The target is a DUF2442 domain-containing protein from Acidimicrobiales.

Target sequence: MDASRPPQAVEVQARQPFKLWIRFDDGVSGIVDLAEWSTRGVFTAWSDVSFFRTAHVRPYGAIAWGQDDALELDPTSMYMDLTGKSFEDLHPKPWPDLVS

Starting antibody Fv, numbered sequentially along each chain: VH: QVQLQQSDAELVKPGASVKISCKASGYTFVDNLIHWVKQKPEQGLEWIGYILPYKSSAKYNEKFKGKATLTADKSSSTAYMQLNSLTSEDSAVYFCKMSPFGYWGQGTTLTVSS VL: DIVMTQSQKFMSTSLGNRVSVTCKASQNVDDIVAWFQQKPGQSPKTLIYSASTRQSGVPDRFTGSGSGTDFTLTINNVQSEDLAEYFCQQDYDFPRTFGGGTKLEIK

Here is the predicted structure of the unmutated complex.
Amino acid sequence: MDASRPPQAVEVQARQPFKLWIRFDDGVSGIVDLAEWSTRGVFTAWSDVSFFRTAHVRPYGAIAWGQDDALELDPTSMYMDLTGKSFEDLHPKPWPDLVS
Amino acid sequence: QVQLQQSDAELVKPGASVKISCKASGYTFVDNLIHWVKQKPEQGLEWIGYILPYKSSAKYNEKFKGKATLTADKSSSTAYMQLNSLTSEDSAVYFCKMSPFGYWGQGTTLTVSS
Amino acid sequence: DIVMTQSQKFMSTSLGNRVSVTCKASQNVDDIVAWFQQKPGQSPKTLIYSASTRQSGVPDRFTGSGSGTDFTLTINNVQSEDLAEYFCQQDYDFPRTFGGGTKLEIK
């Protein structure tokens, strides 16, 4: 049953500085760099290394931080960066887009 | 300039509760962790837990679960630690500390005496 | 829990000397170690974070080194104002833990 749903993150490990190693359920894995986010609003909390190391995978594959999942990111853009796939490659439409 | 100003020393009886405050200035309160630390002269320093005011997200050292409750008031930029069911073992100096750059409050001395 | 061990509880030295305070972690903490100075009657002051990065305003006679499990704070050209207790702390994992402290006395 290989439906056209996007692959889901299944494992994450925090790496310094501001990096994650991520593995997806299709076997894709790699290192992504989150430093661009580390100065944006509440993600400045990642500068606390022990807090950044709380990174974990939620049900349905979101990446979260904190015991109560206070911060979350959807890893879809990370998957696209690791594989070179586009959003359309991951979410194919059932028919042509005829609106212009 | 980051500053953390803590409430005054407390003298309380066993079994009571106390609420220690830590008022922050000079940074974005909601986005930064405030850690709490206990210091006893012969037992050194112990980490109690943190509060991230965003969503009032907290984490506790297992040793202090049930003893300490961490809260935050975003409108006054103040973090609080409540200590319950006080005993003489809770007599200590308590510090708040902002992460990651290590700005410390001046400390609040708690004396639990019958 | 990660245990941080400072094997020297007391150290005594003279003005101008070089001293080294050591700290050993019970497991790898990468370089995620901080050093604090606490003068008598005062709150702690951060000297070093990330094992070797000086906090703003800290004199360059304070240097930090190490990674993994073994860490050192070195104070060069010891001054009278360096009379204090020195602590290491790991910020790598929860619960955060501190060394037992090293009291520096100046003859």

No experimental measurements were used, so all structures and binding effects here are computational predictions.

Trial 1 made heavy Ser57→Arg in CDR-H2, where the serine hydrogen-bonded to target Asp68. The variant ranked far lower, and the starting design remained the baseline. No reliable binding pose emerged. Although arginine complements an aspartate's charge, it was probably too long for this spot.

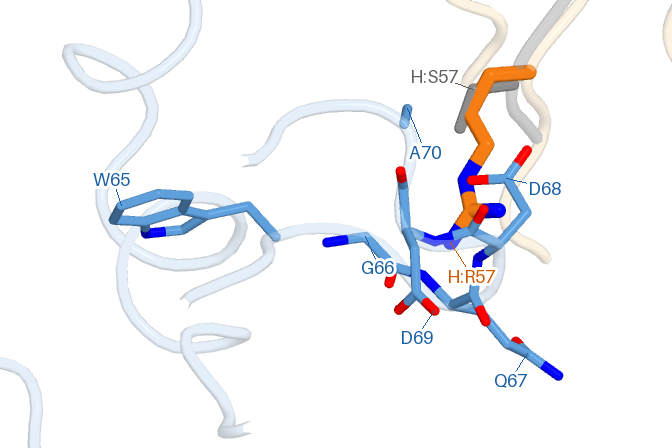
Heavy Ser57→Arg overlaid on the baseline pose near target Gln67 and Asp68, with the old side chain gray, the new one orange and target residues blue. These views use one predicted model apiece and draw its polar contacts as dashes; a bond that most other predictions lack is treated as absent in the text.

Trial 2 combined heavy Ser99→Asn in CDR-H3 with light Tyr92→Phe in CDR-L3. The serine hydrogen-bonded to target Asp48, and the tyrosine lay against and hydrogen-bonded to target Arg53. The score was essentially unchanged, and neither substitution was kept. Asn99 made no lasting contact, while Phe92 retained the packing and backbone bond but lacked the hydroxyl's bond. A new backbone bond between heavy Asp31 and target Ala45 may have offset these losses.

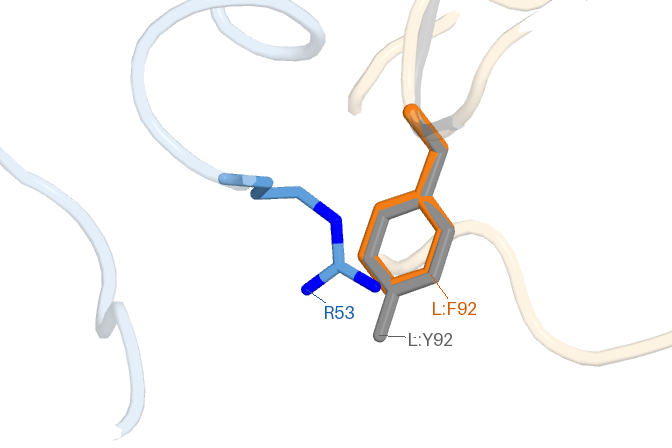
Light Tyr92→Phe beside target Arg53.

Trial 3 introduced heavy Val30→Thr at a CDR-H1 position with no persistent target contact. The modelled interaction got stronger, and this became the baseline. Threonine did not engage the target either, but neighboring heavy Asp31 gained the backbone bond to target Ala45. A polar residue of similar shape may have helped the loop settle.

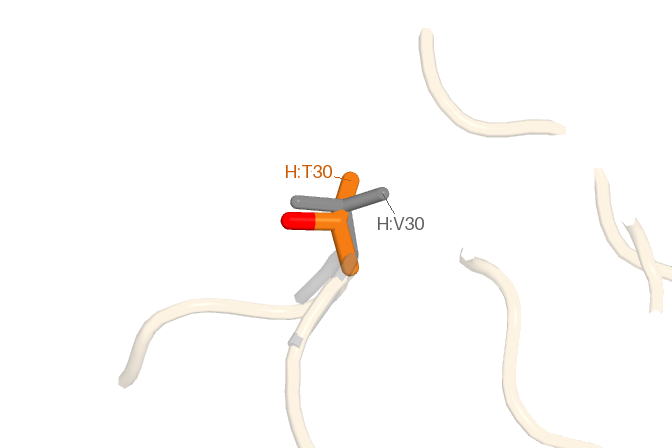
Heavy Val30→Thr, with no target residue near enough to draw.

Trial 4 paired heavy Tyr54→Met in CDR-H2 with light Phe94→Leu in CDR-L3. The tyrosine rested on target Val42 and Leu71, and the phenylalanine on target Ser50, Phe51 and Thr54. The pair was predicted to weaken binding greatly and was discarded. Met54 reached only Val42 and Leu94 only Ser50, while heavy Leu33 and Leu52 lost target Ala45. Removing the rings probably loosened the packing, though this trial could not divide the blame.

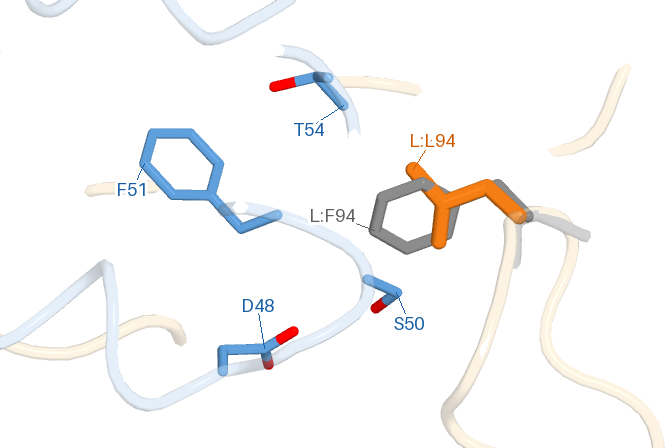
Light Phe94→Leu among target Asp48, Ser50, Phe51 and Thr54.

Trial 5 tested light Ile32→Val in CDR-L1, where isoleucine touched target Val49. It ranked about level with the baseline and was not adopted. Valine kept the same hydrophobic contact, suggesting that the extra carbon mattered little.

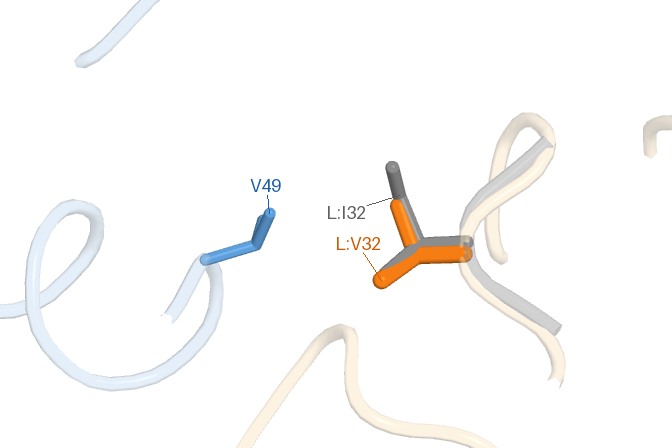
Light Ile32→Val beside target Val49.

In trial 6, light Phe94→Thr replaced the ring lying across target Ser50, Phe51 and Thr54. The result was far inferior by the score and was dropped. The complex could not be modelled with confidence. Like leucine, threonine probably offered too little surface to cover this helical patch.

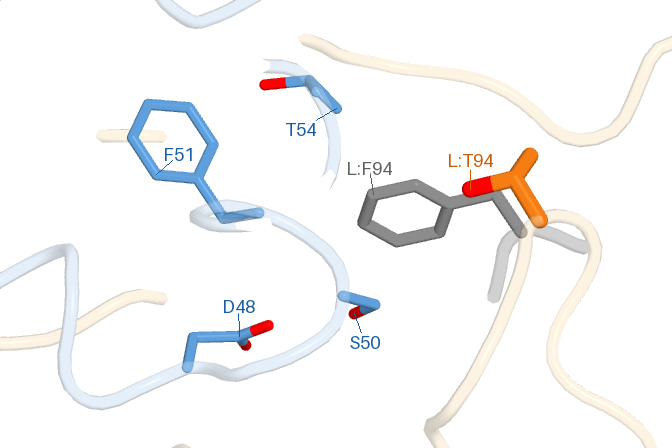
Light Phe94→Thr overlaid on the baseline pose near target Ser50, Phe51 and Thr54.

Trial 7 made heavy Tyr54→Asn at the contact with target Val42 and Leu71. The modelled interaction became much weaker, so tyrosine stayed. Asparagine touched only Val42, and heavy Leu33 lost target Ala45. A short amide seemed a poor substitute for a broad ring on a hydrophobic surface.

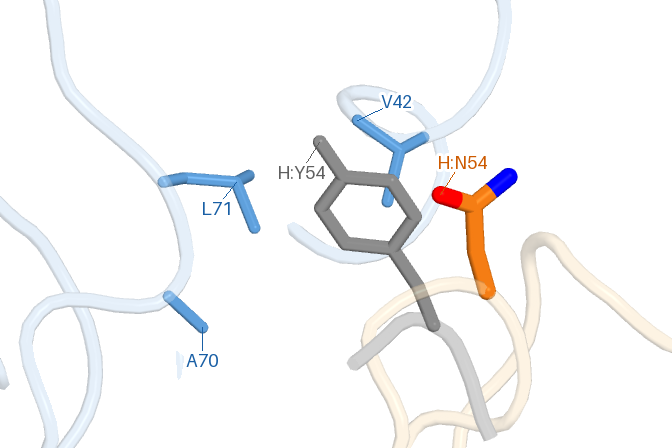
Heavy Tyr54→Asn near target Val42, Ala70 and Leu71.

Trial 8 tried heavy Tyr54→Leu against the same target residues, Val42 and Leu71. This variant ranked far lower and was set aside. It had no dependable pose, which suggested that hydrophobicity alone could not replace tyrosine's shape and reach.

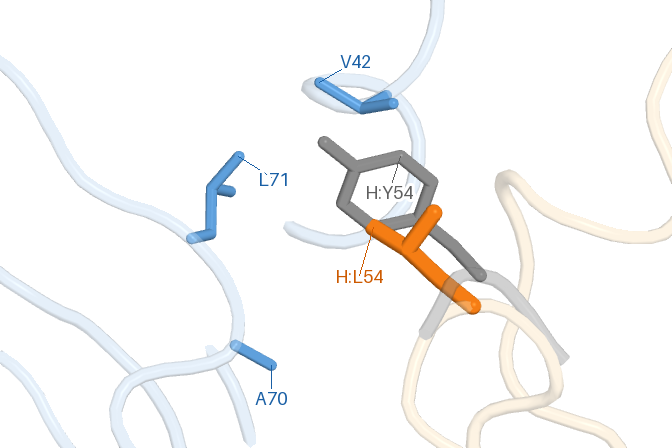
Heavy Tyr54→Leu near target Val42, Ala70 and Leu71.

In trial 9, light Asp93→Gly changed a CDR-L3 residue that formed a salt bridge with target Arg53. Predicted binding weakened sharply, and the baseline stood. Glycine only grazed target Ser50. The missing charge pair was the likely cause, perhaps compounded by a more flexible loop.

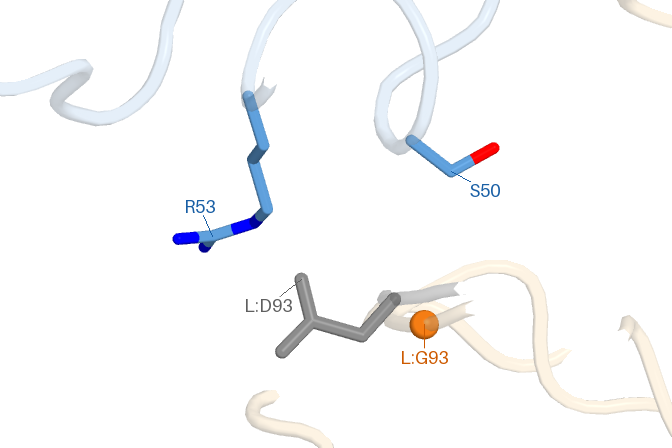
Light Asp93→Gly near target Ser50 and Arg53.

Trial 10 combined heavy Leu52→Phe in CDR-H2 with light Arg96→Gln in CDR-L3. The leucine had contacted target Ala45 in the starting design, and the arginine formed a salt bridge with target Asp48 and a hydrogen bond to target Ser50. The pair ranked higher and was carried forward as the baseline.

Phe52 spread across target Ala45, Phe51 and Ala70, while Gln96 kept the Ser50 bond without the salt bridge. Heavy Asp31 gained a bond to the backbone of target Val42, and heavy Tyr54 lost target Leu71. Fuller hydrophobic packing may have outweighed the lost charge pair, but neither substitution was tested alone.

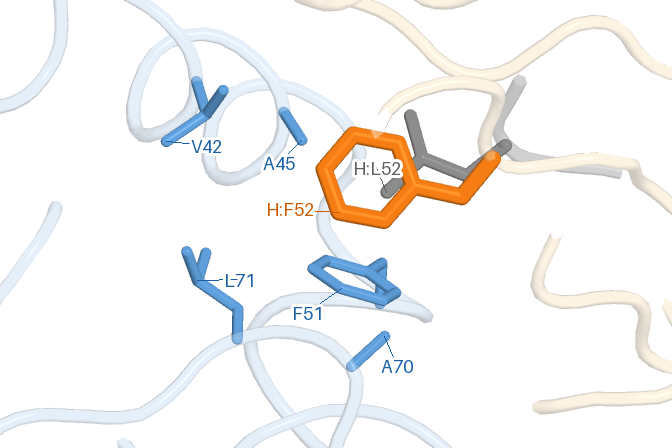
Heavy Leu52→Phe among target Val42, Ala45, Phe51, Ala70 and Leu71.

Trial 11 tested heavy Tyr54→Met alone, now that the tyrosine lay only against target Val42. It was far inferior by the score and was rejected. Methionine still touched Val42, but heavy Asp31 lost its bond to that residue's backbone. As with asparagine and leucine, the result suggested a need for the ring, possibly to brace nearby contacts.

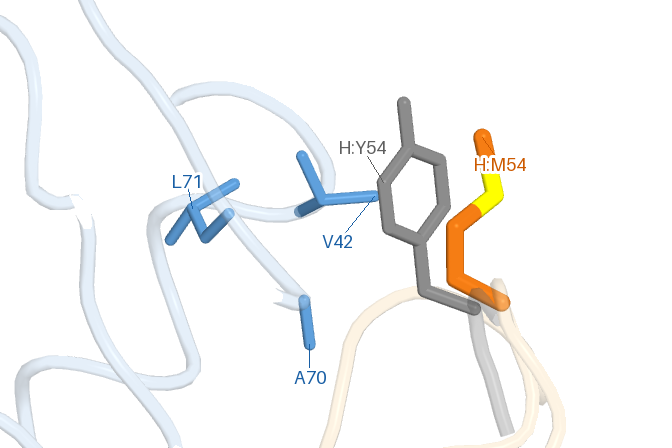
Heavy Tyr54→Met near target Val42, Ala70 and Leu71.

Trial 12 made heavy Asp31→Ser in CDR-H1. The aspartate nestled against target Gly41 and Val42, bonding to the Val42 backbone and, through its own backbone, to target Ala45. The variant ranked far lower and was not kept. Its placement on the target was uncertain. Serine was probably too short to reproduce the carboxylate's anchoring.

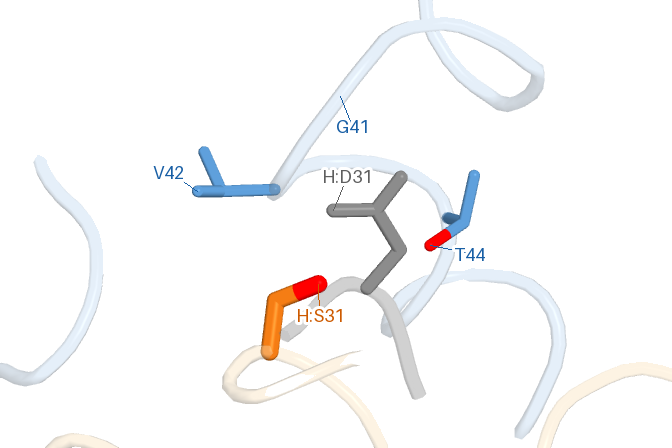
Heavy Asp31→Ser near target Gly41, Val42 and Thr44.

In trial 13, light Gln96→Tyr replaced the amide that hydrogen-bonded to target Ser50. The modelled interaction got much weaker, and glutamine was retained. Tyrosine bonded to target Asp48 instead, while heavy Tyr50 lost target Phe51, heavy Ser57 lost target Asp68, and light Asp93 lost its salt bridge to target Arg53. A rigid ring may have shifted the interface where flexible arginine and glutamine had fitted.

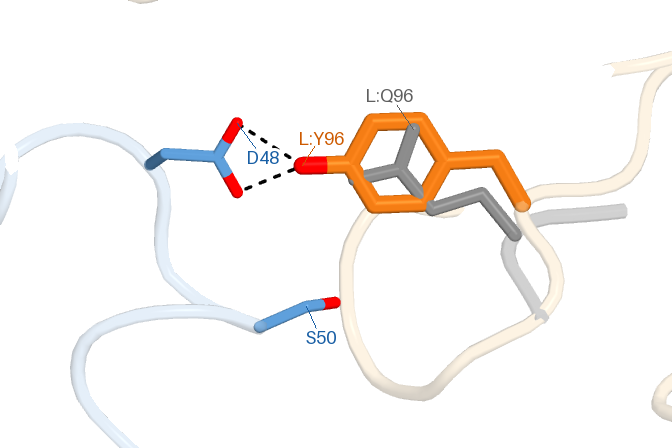
Light Gln96→Tyr beside target Asp48 and Ser50.

Trial 14 joined heavy Ser57→His, at the hydrogen bond to target Asp68, with light Ile32→Val, at the contact with target Val49. Together they were predicted to weaken binding, and both were dropped. His57 traded its bond for packing against target Gly66, Gln67 and Ala70. Val32 kept Val49, and light Asp30 gained a bond to target Gln16. Since valine had been neutral on an earlier baseline, histidine's bulk was the likelier cause, consistent with the arginine result.

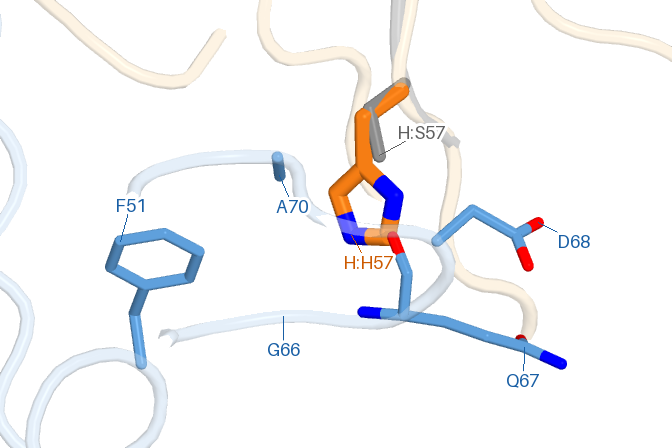
Heavy Ser57→His near target Gly66, Gln67, Asp68 and Ala70.

Trial 15 introduced heavy Leu33→Trp in CDR-H1, where leucine sat against target Asp48 and Phe51. The design ranked far lower, leaving the baseline unchanged. No convincing pose was found, probably because tryptophan overfilled a space that leucine already occupied.

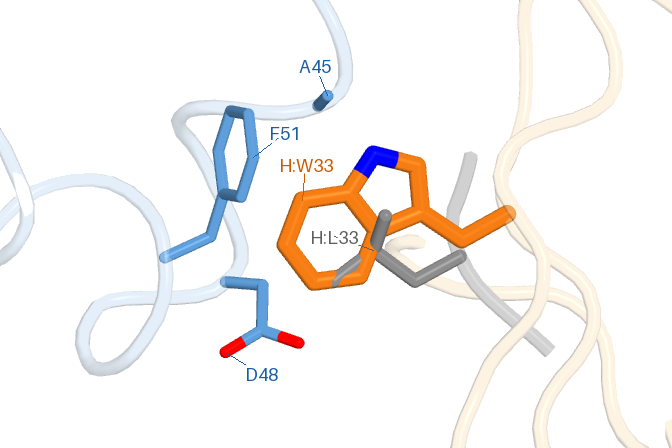
Heavy Leu33→Trp near target Ala45, Asp48 and Phe51.

Trial 16 made light Asp91→Gln in CDR-L3. The aspartate hydrogen-bonded to target Ser50 but sat close to the similarly charged target Asp48. The variant was superior by the score and became the baseline.

Gln91 held Ser50 through its backbone, and the backbones of light Tyr92 and Asp93 also bonded to that serine. Heavy Ser57 switched from target Asp68 to the backbone of target Gln67. The neutral amide probably relieved a repulsion that light Arg96 might once have offset, letting the loop sit more closely.

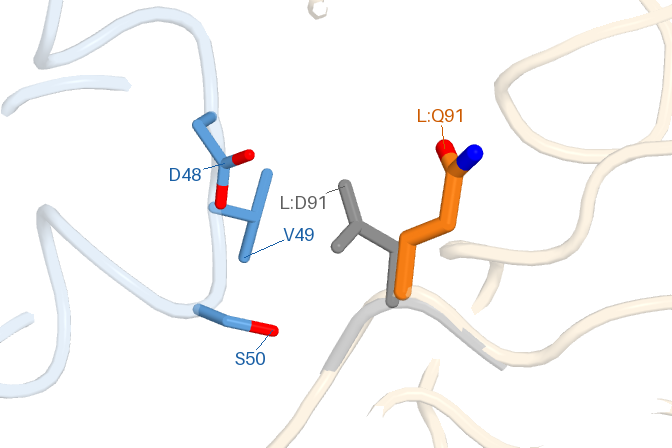
Light Asp91→Gln near target Asp48, Val49 and Ser50.

Trial 17 tested heavy Asn32→His at a CDR-H1 position that only brushed target Thr44. Predicted binding was about the same, so asparagine stayed. Histidine was equally peripheral, which may explain the tolerance. Heavy Ser57 returned from target Gln67 to Asp68, and heavy Asp31 lost its packing against target Val42.

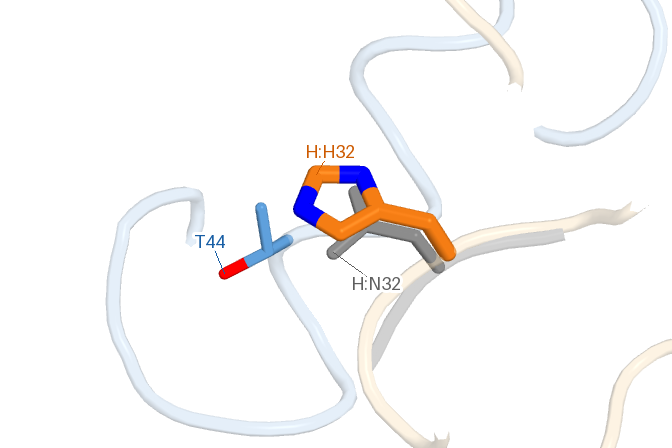
Heavy Asn32→His beside target Thr44.

In trial 18, heavy Phe101→Leu altered a CDR-H3 residue that did not consistently touch the target. It ranked far lower and was discarded. The variant had no well-defined pose. Target contacts did not explain this, though the ring may have supported the loop or the pairing of the heavy and light chains.

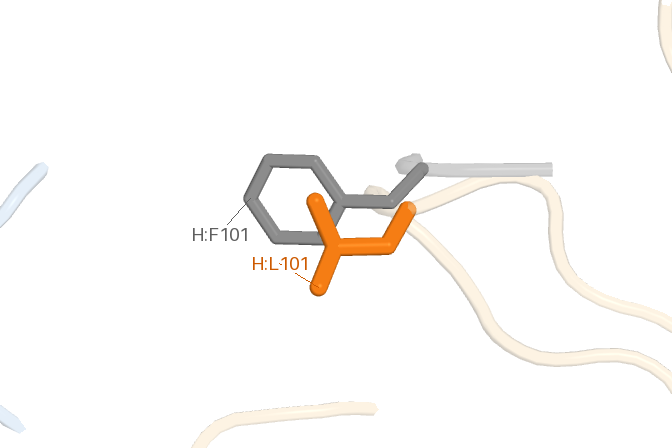
Heavy Phe101→Leu overlaid on the baseline pose, with no target residue near enough to draw.

The best design overall came from trial 16 and carried heavy Val30→Thr, heavy Leu52→Phe, light Arg96→Gln and light Asp91→Gln. It ranked far higher than the start, and its interface was predicted with confidence.

Final sequence: VH: QVQLQQSDAELVKPGASVKISCKASGYTFTDNLIHWVKQKPEQGLEWIGYIFPYKSSAKYNEKFKGKATLTADKSSSTAYMQLNSLTSEDSAVYFCKMSPFGYWGQGTTLTVSS VL: DIVMTQSQKFMSTSLGNRVSVTCKASQNVDDIVAWFQQKPGQSPKTLIYSASTRQSGVPDRFTGSGSGTDFTLTINNVQSEDLAEYFCQQQYDFPQTFGGGTKLEIK

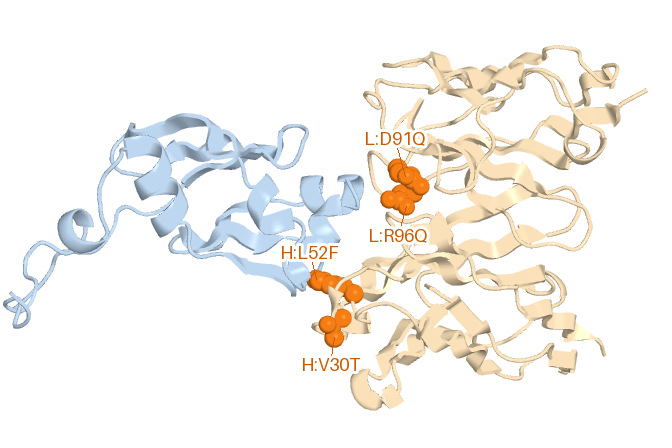
The final complex, with the target pale blue, the binder pale orange and side chains that differ from the start shown as orange spheres.

Against this target, the predictions favored aromatic cover for the hydrophobic surface. Heavy Tyr54 lay on target Val42, and light Phe94 on target Ser50, Phe51 and Thr54; every tested replacement of either ranked far lower. Heavy Phe52, gained as part of a pair, finally spanned target Ala45, Phe51, Ala70 and Leu71.

Around target Asp48 and Ser50, they favored neutral hydrogen-bonding partners: light Gln91 and Gln96, alongside heavy His35 and Ser99. Acidic side chains suited other sites, with light Asp93 pairing with target Arg53 and heavy Asp31 holding the backbone of target Val42. Away from direct contact, heavy Thr30 and Phe101 were preferred, while light position 32 accepted isoleucine or valine.

The predictions argued against a negative charge beside target Asp48, and against bulky replacements for heavy Leu33, heavy Ser57 or light Gln96.